Reshaping a nanobody against a phage XkdN-like protein

The target is a phage XkdN-like protein from Eubacteriales, or possibly one domain of it.

Target sequence: MNLAEKLIRIDKEKVKEKETKKIHSKKLSKLLGEPTEITIQELSGKTVNDITQMIFDKKGNRDMSRLYEQNLMCCVEGVVEPNLKDSQLMEHFGAATPKDLAAILFGVESGAIASEISALSGFSGSEEDEIKN

Starting nanobody, numbered sequentially rather than by an antibody scheme: QVQLVESGGGLVQAGGSLRLSCVVSGSISRLYIVGWYRQAPGKQRELVAAINIFGTTNYVDSVKGRFTISKDNAKKTVYLQMNSLKPEDTADYFCNLLRGLFGEKEVWGQGTQVTVSS

Folding the sequences together gives this model.
């Protein structure tokens, strides 16, 4: 049976399932006073591309000061639990947007979380170098 | 250990064309942006065009419609096709590789000179 024949046999809804992973959050663990995990999910290529393009300003120039904002948006799209789009959670913390809430909850840890989301999505850096070692 | 090797620069008359090549040697990142930058004497280095792993391109306004960035993944090469060249395009052209979602690793090539005579 060839690959196309195998693919036709799967439930078409299965292709929409996103891989998820639980990771430790150092900041949330300190805030809650107990070991705390968050749940992250893989992102589509389109979502990763959109986030990657945030580094360019309106005139097309590269602006490296936007790296923190990229990390926050990666968390907005890639963190499933806690739900950063939950209106009650945003209201409690005084966040105007999901990105604001990500900044409040994760701060600079957003970089490590974004790295985990990127890896889960198949977009880790220098994978070839890491594999060789 | 990633290296960038540019080629294709030279002297050309206004209205002419050149194609720059940037060959990426060494380990390839799964997520990258390759850009062409230029620096004219006495000016700051500026982005000209960029292309990412998905094929999404970015151009500065001054080159839109005249320059085209493209890539050949099999050859690990990024091209800048420069048409309708103007004396204002005279500069050193540099290839740049930005790796990772966060741009944490950056590599520059040595540059190639483009001179457009009137």
């Amino acid at each position: 049976m060839n690959l196309a024949e195998k693919l036709i046999r799967i439930d078409k809804e299965k292709v929409k399932e996103k891989e998820t992973k639980k990771i430790h959050s150092k900041k949330l663990s300190k805030l809650l006073g107990e070991p705390t995990e968050i749940t992250i999910q893989e992102l589509s290529g389109k979502t990763v591309n959109d986030i990657t393009q945030m580094i360019f300003d309106k005139k097309g120039n590269r602006d490296m000061s936007r790296l923190y904002e990229q990390n926050l948006m990666c968390c907005v799209e890639g963190v499933v639990e806690p739900n950063l789009k939950d209106s009650q959670l945003m209201e409690h913390f005084g966040a105007a947007t999901p990105k604001d809430l990500a900044a409040i909850l994760f701060g600079v840890e957003s970089g490590a979380i974004a790295s985990e989301i990127s890896a889960l999505s198949g977009f880790s850096g220098s994978e070839e170098d890491e594999i060789k070692n | 250990q990633v290296q960038l090797v540019e080629s294709g620069g030279g002297l050309v008359q206004a209205g002419g064309s050149l194609r720059l090549s940037c060959v990426v040697s060494g380990s390839i990142s799964r997520l990258y942006i390759v850009g062409w930058y230029r620096q004219a004497p006495g000016k700051q280095r500026e982005l000209v065009a960029a292309i990412n792993i998905f094929g999404t391109t970015n151009y500065v306004d001054s080159v839109k419609g005249r320059f085209t960035i493209s890539k050949d993944n099999a050859k690990k090469t990024v091209y800048l096709q420069m048409n309708s060249l103007k004396p204002e395009d005279t500069a050193d052209y540099f290839c740049n590789l930005l790796r990772g979602l966060f741009g944490e690793k950056e590599v520059w090539g040595q540059g190639t000179q483009v001179t457009v005579s009137s």

All structures and binding effects described here are computed, and none has been measured.

The first mutant carries R30→F in the nanobody's CDR1 loop and F102→V in CDR3. R30 only grazes target G122, F123 and S124, while F102 rests against target N71 and A114. The predicted effect on binding is negative. No reliable pose emerges. Valine may be too short to cover the surface under the ring, but either replacement could be responsible. The starting design remains the running best.

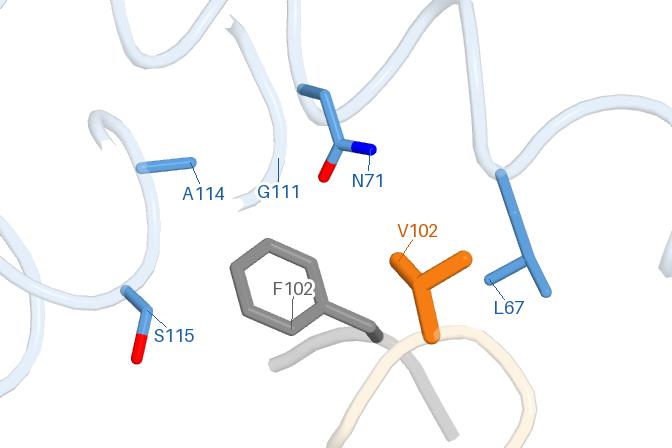
F102→V laid onto the earlier pose near target N71 and A114, with the old side chain gray, the new one orange and target residues blue. Each close-up shows one of several predicted models, with close polar atoms joined by dashes; a bond that most other predictions lack is treated as absent in the text.

Next come R30→K and, in CDR3, R99→L. Both arginines are peripheral, with R30 skimming target G122 to S124 and R99 skimming target D129. Set against the running best, the modelled affinity comes out about even, and neither is kept. K30 and L99 brush target E130 and G125. The nanobody shifts, gaining a hydrogen bond from its Y32 to the backbone of target S124 but losing packing through its L31 and I33, changes that may cancel out.

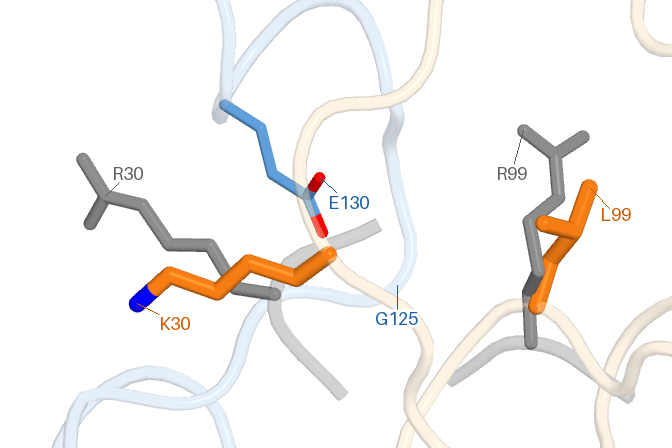
R30→K and R99→L near target G125 and E130, with the old binder laid onto the new pose.

R30→L is then combined with I33→S in CDR1 and F54→S in CDR2. R30 makes only glancing contact, but I33 leans on target F56, and F54 covers target G45, V48, N49 and F123. With these replacements, binding would be expected to suffer. The mutant cannot be placed with confidence, though trading two hydrophobic contact residues for small, polar serines plausibly removes useful packing.

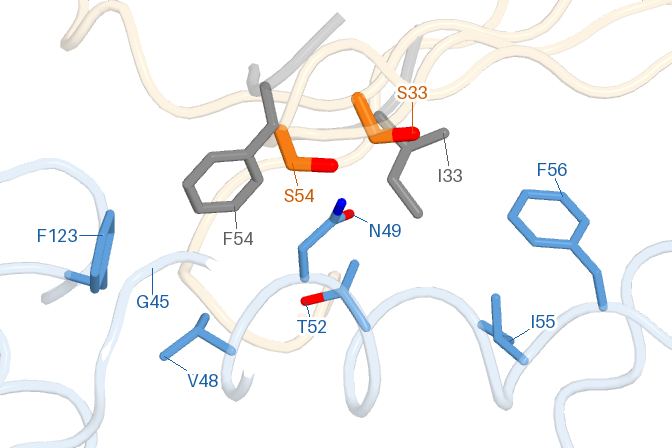
F54→S and I33→S laid onto the earlier pose near target V48, F56 and F123.

Another mutant pairs T56→V in CDR2 with L101→Q in CDR3. T56 hydrogen-bonds to target N49 and lies against Q53, while L101 touches target C74 and S118. The computed effect on binding is negative. There is no dependable structure, and chemistry makes both suspect: valine lacks threonine's hydroxyl, and glutamine brings a polar amide to a spot that held a hydrocarbon.

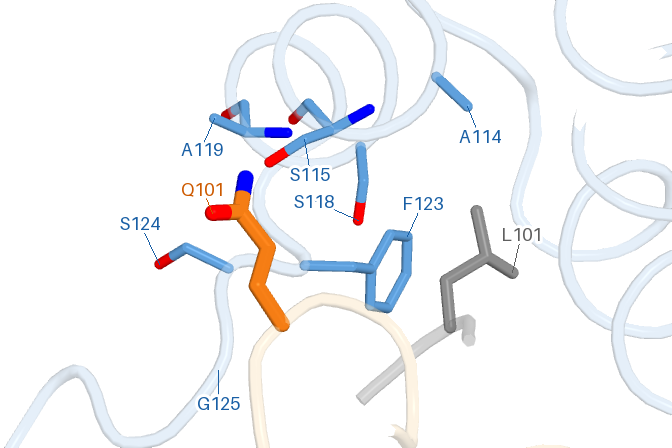
L101→Q laid onto the earlier pose near target A114, S115 and S118.

S27→Y, L101→Y and F102→L follow. S27, in CDR1, hydrogen-bonds to target D129, and the two CDR3 residues lie against target N71, C74, A114 and S118. Predicted affinity comes out behind the running best. The pose is uncertain, so a lost serine bond and crowding by the tyrosines are only possible explanations.

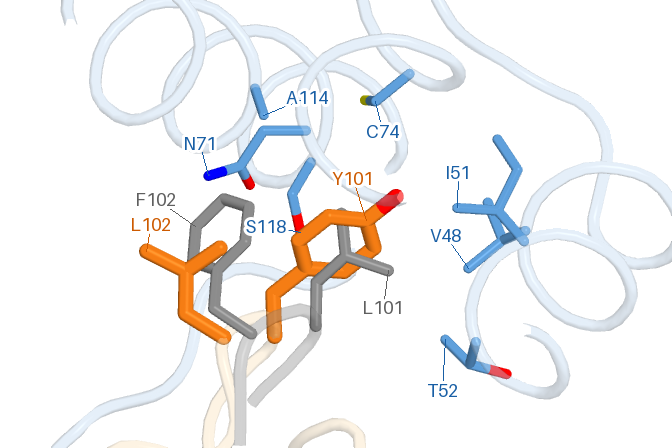
F102→L and L101→Y near target N71, C74, A114 and S118.

F102→L appears again, now with R99→K. The ring sits on target N71 and A114, and the arginine just reaches target D129. Binding is predicted to be largely untouched, and the starting design stays. Although the contacts cannot be assigned, the result suggests that binder position 102 need not be aromatic, and that the tyrosines were the likelier problem in the previous mutant.

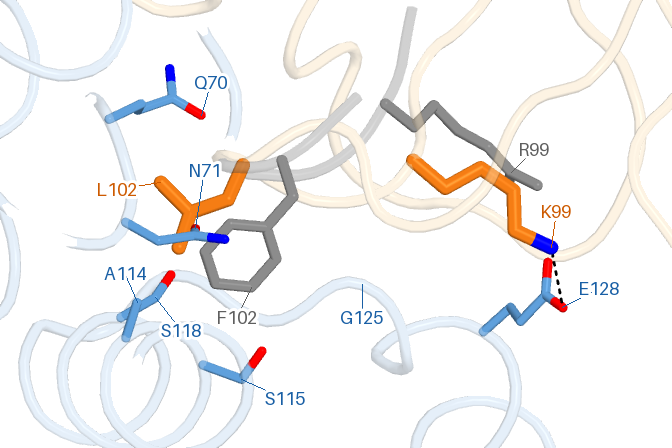
F102→L and R99→K near target N71, A114 and E128.

G103→W is a single replacement in CDR3, where glycine makes only faint contact with target M64. Its predicted effect on binding is positive, and this mutant becomes the running best. The tryptophan settles against target T52, I55 and M64 and hydrogen-bonds to Q70. An indole seems well suited here, offering a broad face to the nonpolar side chains and an NH to a polar partner. Next door, binder F102 trades contact with target A114 for G111.

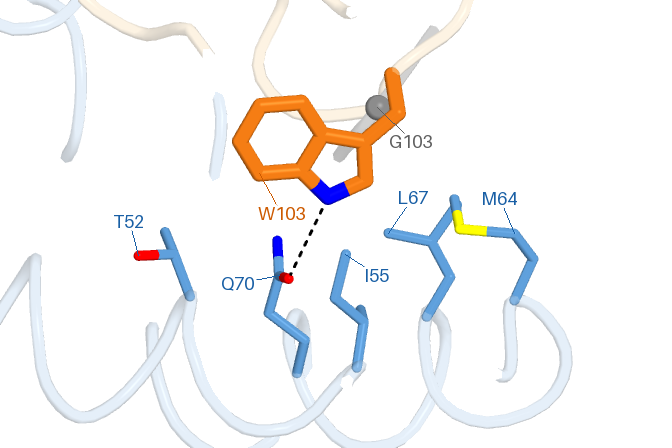
G103→W among target T52, I55, M64, L67 and Q70.

With W103 in place, the next mutant adds F54→V and K105→I. F54 spans target G45, V48, N49 and F123, and K105, in CDR3, forms a salt bridge with target D129. Modelled affinity falls far behind the running best. No trustworthy pose is found. Valine probably covers less of the patch than the ring, and isoleucine cannot form a salt bridge, but the two costs cannot be separated.

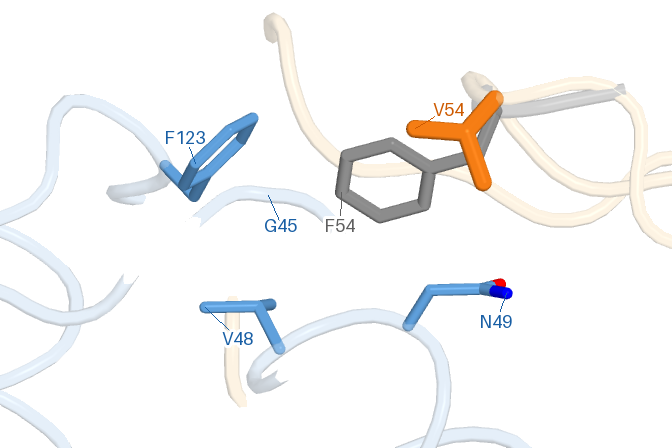
F54→V laid onto the earlier pose beside target G45, V48, N49 and F123.

L31→P and I33→V both alter CDR1. L31 currently touches target T52 and F123, and I33 touches target I55 and F56. If they were made, binding is predicted to be severely compromised. The binding geometry is unresolved, but proline may distort the loop, while the shorter valine may loosen its packing.

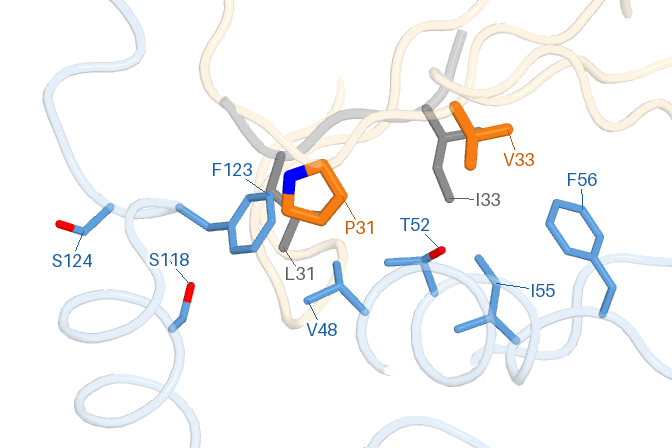
L31→P and I33→V near target T52, I55, F56 and F123.

F102→N is tried alone, replacing a ring that now lies against target L67, N71 and G111. The computed effect on binding is strongly negative. The mutant has no convincing pose. Lost packing is a possible cause, at least in this sequence background.

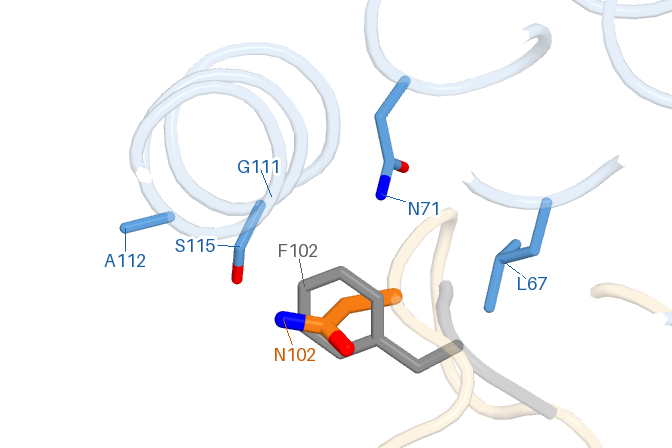
F102→N near target L67, N71, G111 and S115.

The same F102→N is then paired with I53→N in CDR2. I53 has no consistent target contact, and F102 again starts against target L67, N71 and G111. Predicted affinity comes out far ahead, and both replacements enter the running best. N102 hydrogen-bonds to target N71 and S115, polar partners that suit its amide, while N53 merely grazes target F123. Only I53→N separates this mutant from the previous one, so it matters greatly alongside N102, yet its contacts do not explain why.

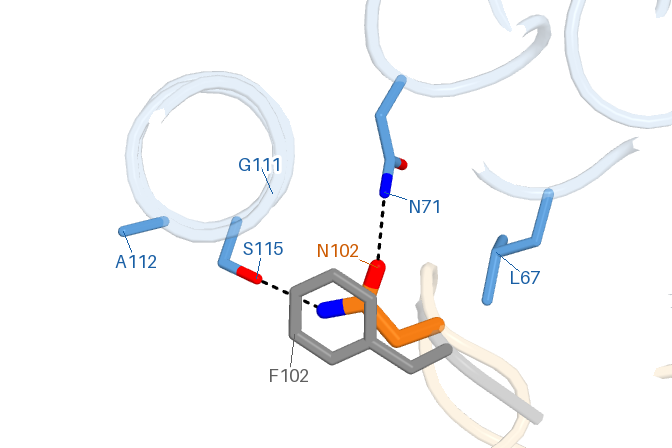
F102→N in the paired mutant, near target L67, N71, G111 and S115.

N58→Y, W103→L and K105→Y come together. N58, in CDR2, hydrogen-bonds to target Q53 and touches F56. W103 engages target T52, I55, M64 and Q70, and K105 now has no steady partner. Binding would be expected to weaken. L103 contacts target I55, M64 and L67 but cannot bond to Q70, and Y58 gives up target Q53 for the backbone of D57. The pose shifts, and binder N52 loses its bond to target N49. The new contacts apparently do not repay these losses.

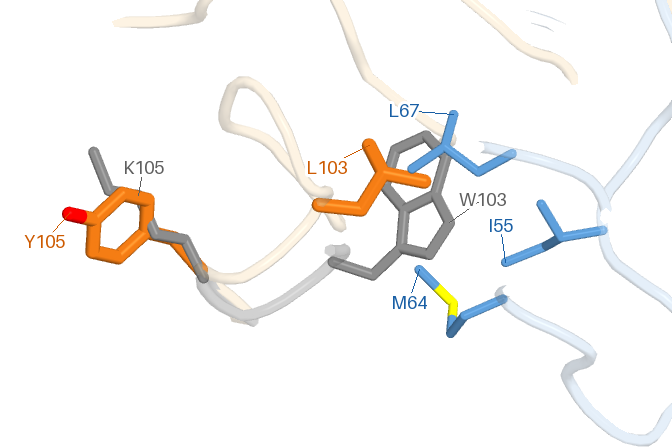
W103→L and K105→Y with target I55, M64 and L67, the old binder laid onto the new pose.

L31→I moves a branch in a side chain that rests on target F123. The predicted effect on binding is negative. I31 still touches that ring. Elsewhere, binder I33 and N58 gain contacts, while binder L101 loses target S118. These mixed changes offer no clear explanation, though branching next to the backbone may suit CDR1 less well.

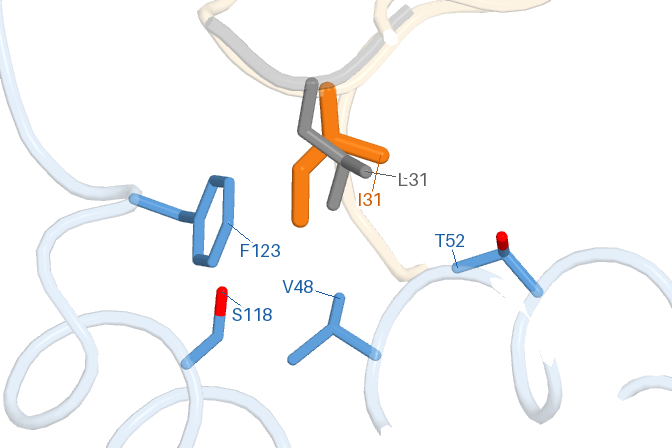
L31→I near target V48, T52, S118 and F123.

The next mutant carries S29→H, I33→Y and N102→G. S29, in CDR1, has no regular partner, I33 sits on target F56, and N102 bonds to target N71 and S115. Modelled affinity comes out roughly level, so the running best is unchanged. H29 hydrogen-bonds to the target backbone at F123 and G125, and Y33 touches target T52 as well as F56. These gains may offset the bonds lost with G102, which only skims target M64 and L67.

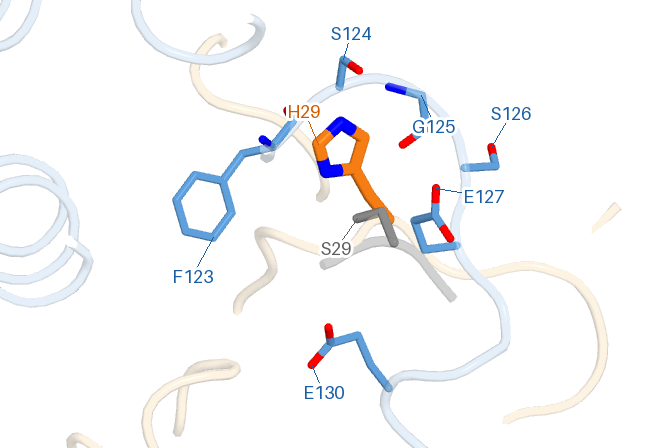
S29→H near target F123, S124 and G125.

N102→F and W103→G restore the original CDR3. N102 bonds to target N71 and S115, while W103 covers target T52, I55 and M64 and bonds to Q70. With this reversal, binding is predicted to be badly compromised. F102 lies against target Q70, N71 and A114, and G103 hardly reaches target M64. The mutant is simply the starting design plus I53→N, which suggests that N53 cannot sustain the gains without the CDR3 replacements.

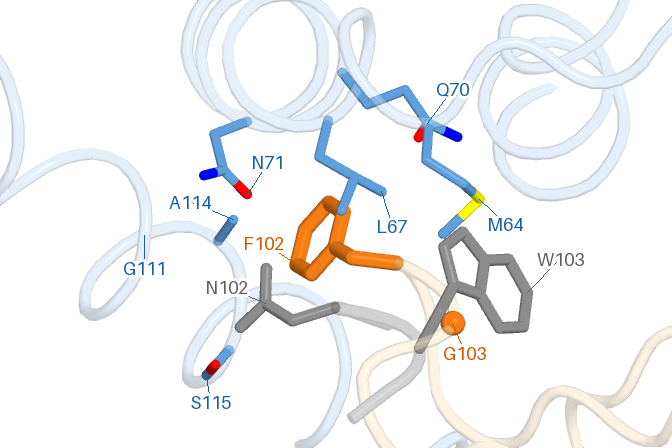
N102→F and W103→G near target M64, Q70, N71 and A114.

N52→F in CDR2 is joined by L98→F and R99→H in CDR3. N52 hydrogen-bonds to target N49, L98 leans on target R62, and R99 has no lasting contact. The computed effect on binding is strongly negative. No pose is reliable, but phenylalanine cannot supply the asparagine's hydrogen bond, and either new phenyl ring could crowd the interface.

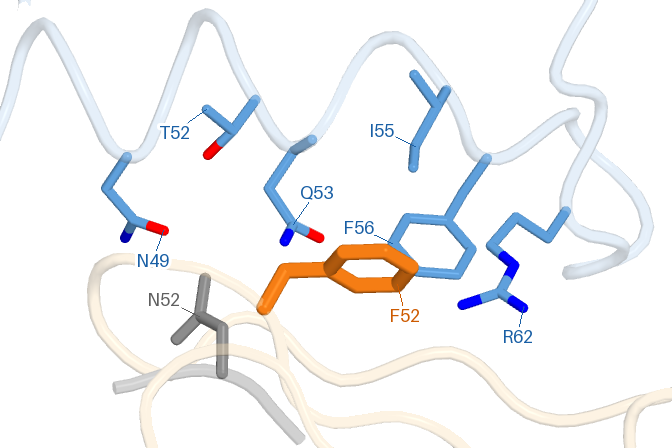
N52→F laid onto the earlier pose near target N49, Q53 and F56.

N52→T and F54→L both change CDR2, where N52 bonds to target N49 and F54 lies over target G45, V48, N49 and F123. Predicted affinity ends up far behind the running best. The new contacts are uncertain. Threonine is still polar and leucine still hydrophobic, so reach and shape probably matter at one or both positions.

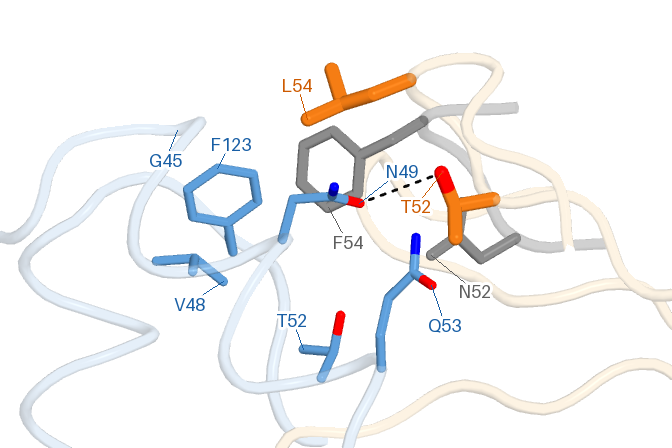
F54→L and N52→T near target V48, N49, Q53 and F123.

I28→V and S29→D in CDR1 are combined with L101→M. I28 brushes target E130 and I131, and S29 has no steady contact. L101 touches target A114 and S118, with its backbone bonded to target Q70. Binding would be expected to improve, and all three enter the running best. M101 keeps those contacts and adds target T52, C74 and S115, while V28 and D29 make no consistent contact. The longer, flexible methionine is the likeliest contributor, though no mutant isolates it.

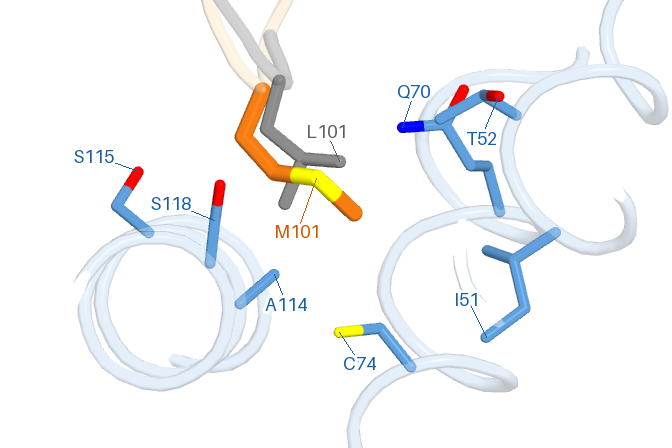
L101→M among target T52, Q70, C74, A114, S115 and S118.

That mutant is the best design overall. It carries I28→V, S29→D, I53→N, L101→M, F102→N and G103→W, has a confidently modelled interface, and is predicted to bind far better than the starting nanobody.

Final sequence: QVQLVESGGGLVQAGGSLRLSCVVSGSVDRLYIVGWYRQAPGKQRELVAAINNFGTTNYVDSVKGRFTISKDNAKKTVYLQMNSLKPEDTADYFCNLLRGMNWEKEVWGQGTQVTVSS

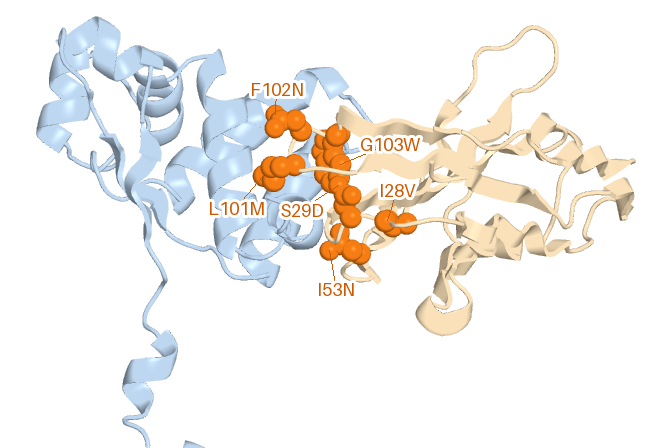
The whole final complex, with the target pale blue, the binder pale orange and side chains that differ from the start as orange spheres.

Against this target, the predictions favor a CDR3 that combines packing with well-placed hydrogen bonds. The clearest case is tryptophan at binder position 103, covering target T52, I55 and M64 and bonding to Q70. Position 101 appears to suit a flexible hydrophobic side chain such as methionine, reaching target C74 and the helix bearing A114 and S118. Position 102 depends on context: asparagine can bond to target N71 and S115, but is favored only together with binder N53.

The rest of the modelled interface is largely inherited. Binder F54 lays an aromatic ring over target G45, V48 and F123, while the polar binder residues N52, T56 and N58 bond to target N49 and Q53. Binder L31 meets target T52 and F123, and the nonpolar binder residues I33, L47 and A50 gather around target F56. Target R62 takes hydrogen bonds from binder Y37 and N96 and a salt bridge from binder E106, although no mutant tests those three.

The predictions disfavor isoleucine at binder position 31. With less certainty, because the replacements came in groups, they also argue against proline there, smaller side chains at 54 or 103, giving up the asparagine at 52, and glutamine or tyrosine at 101.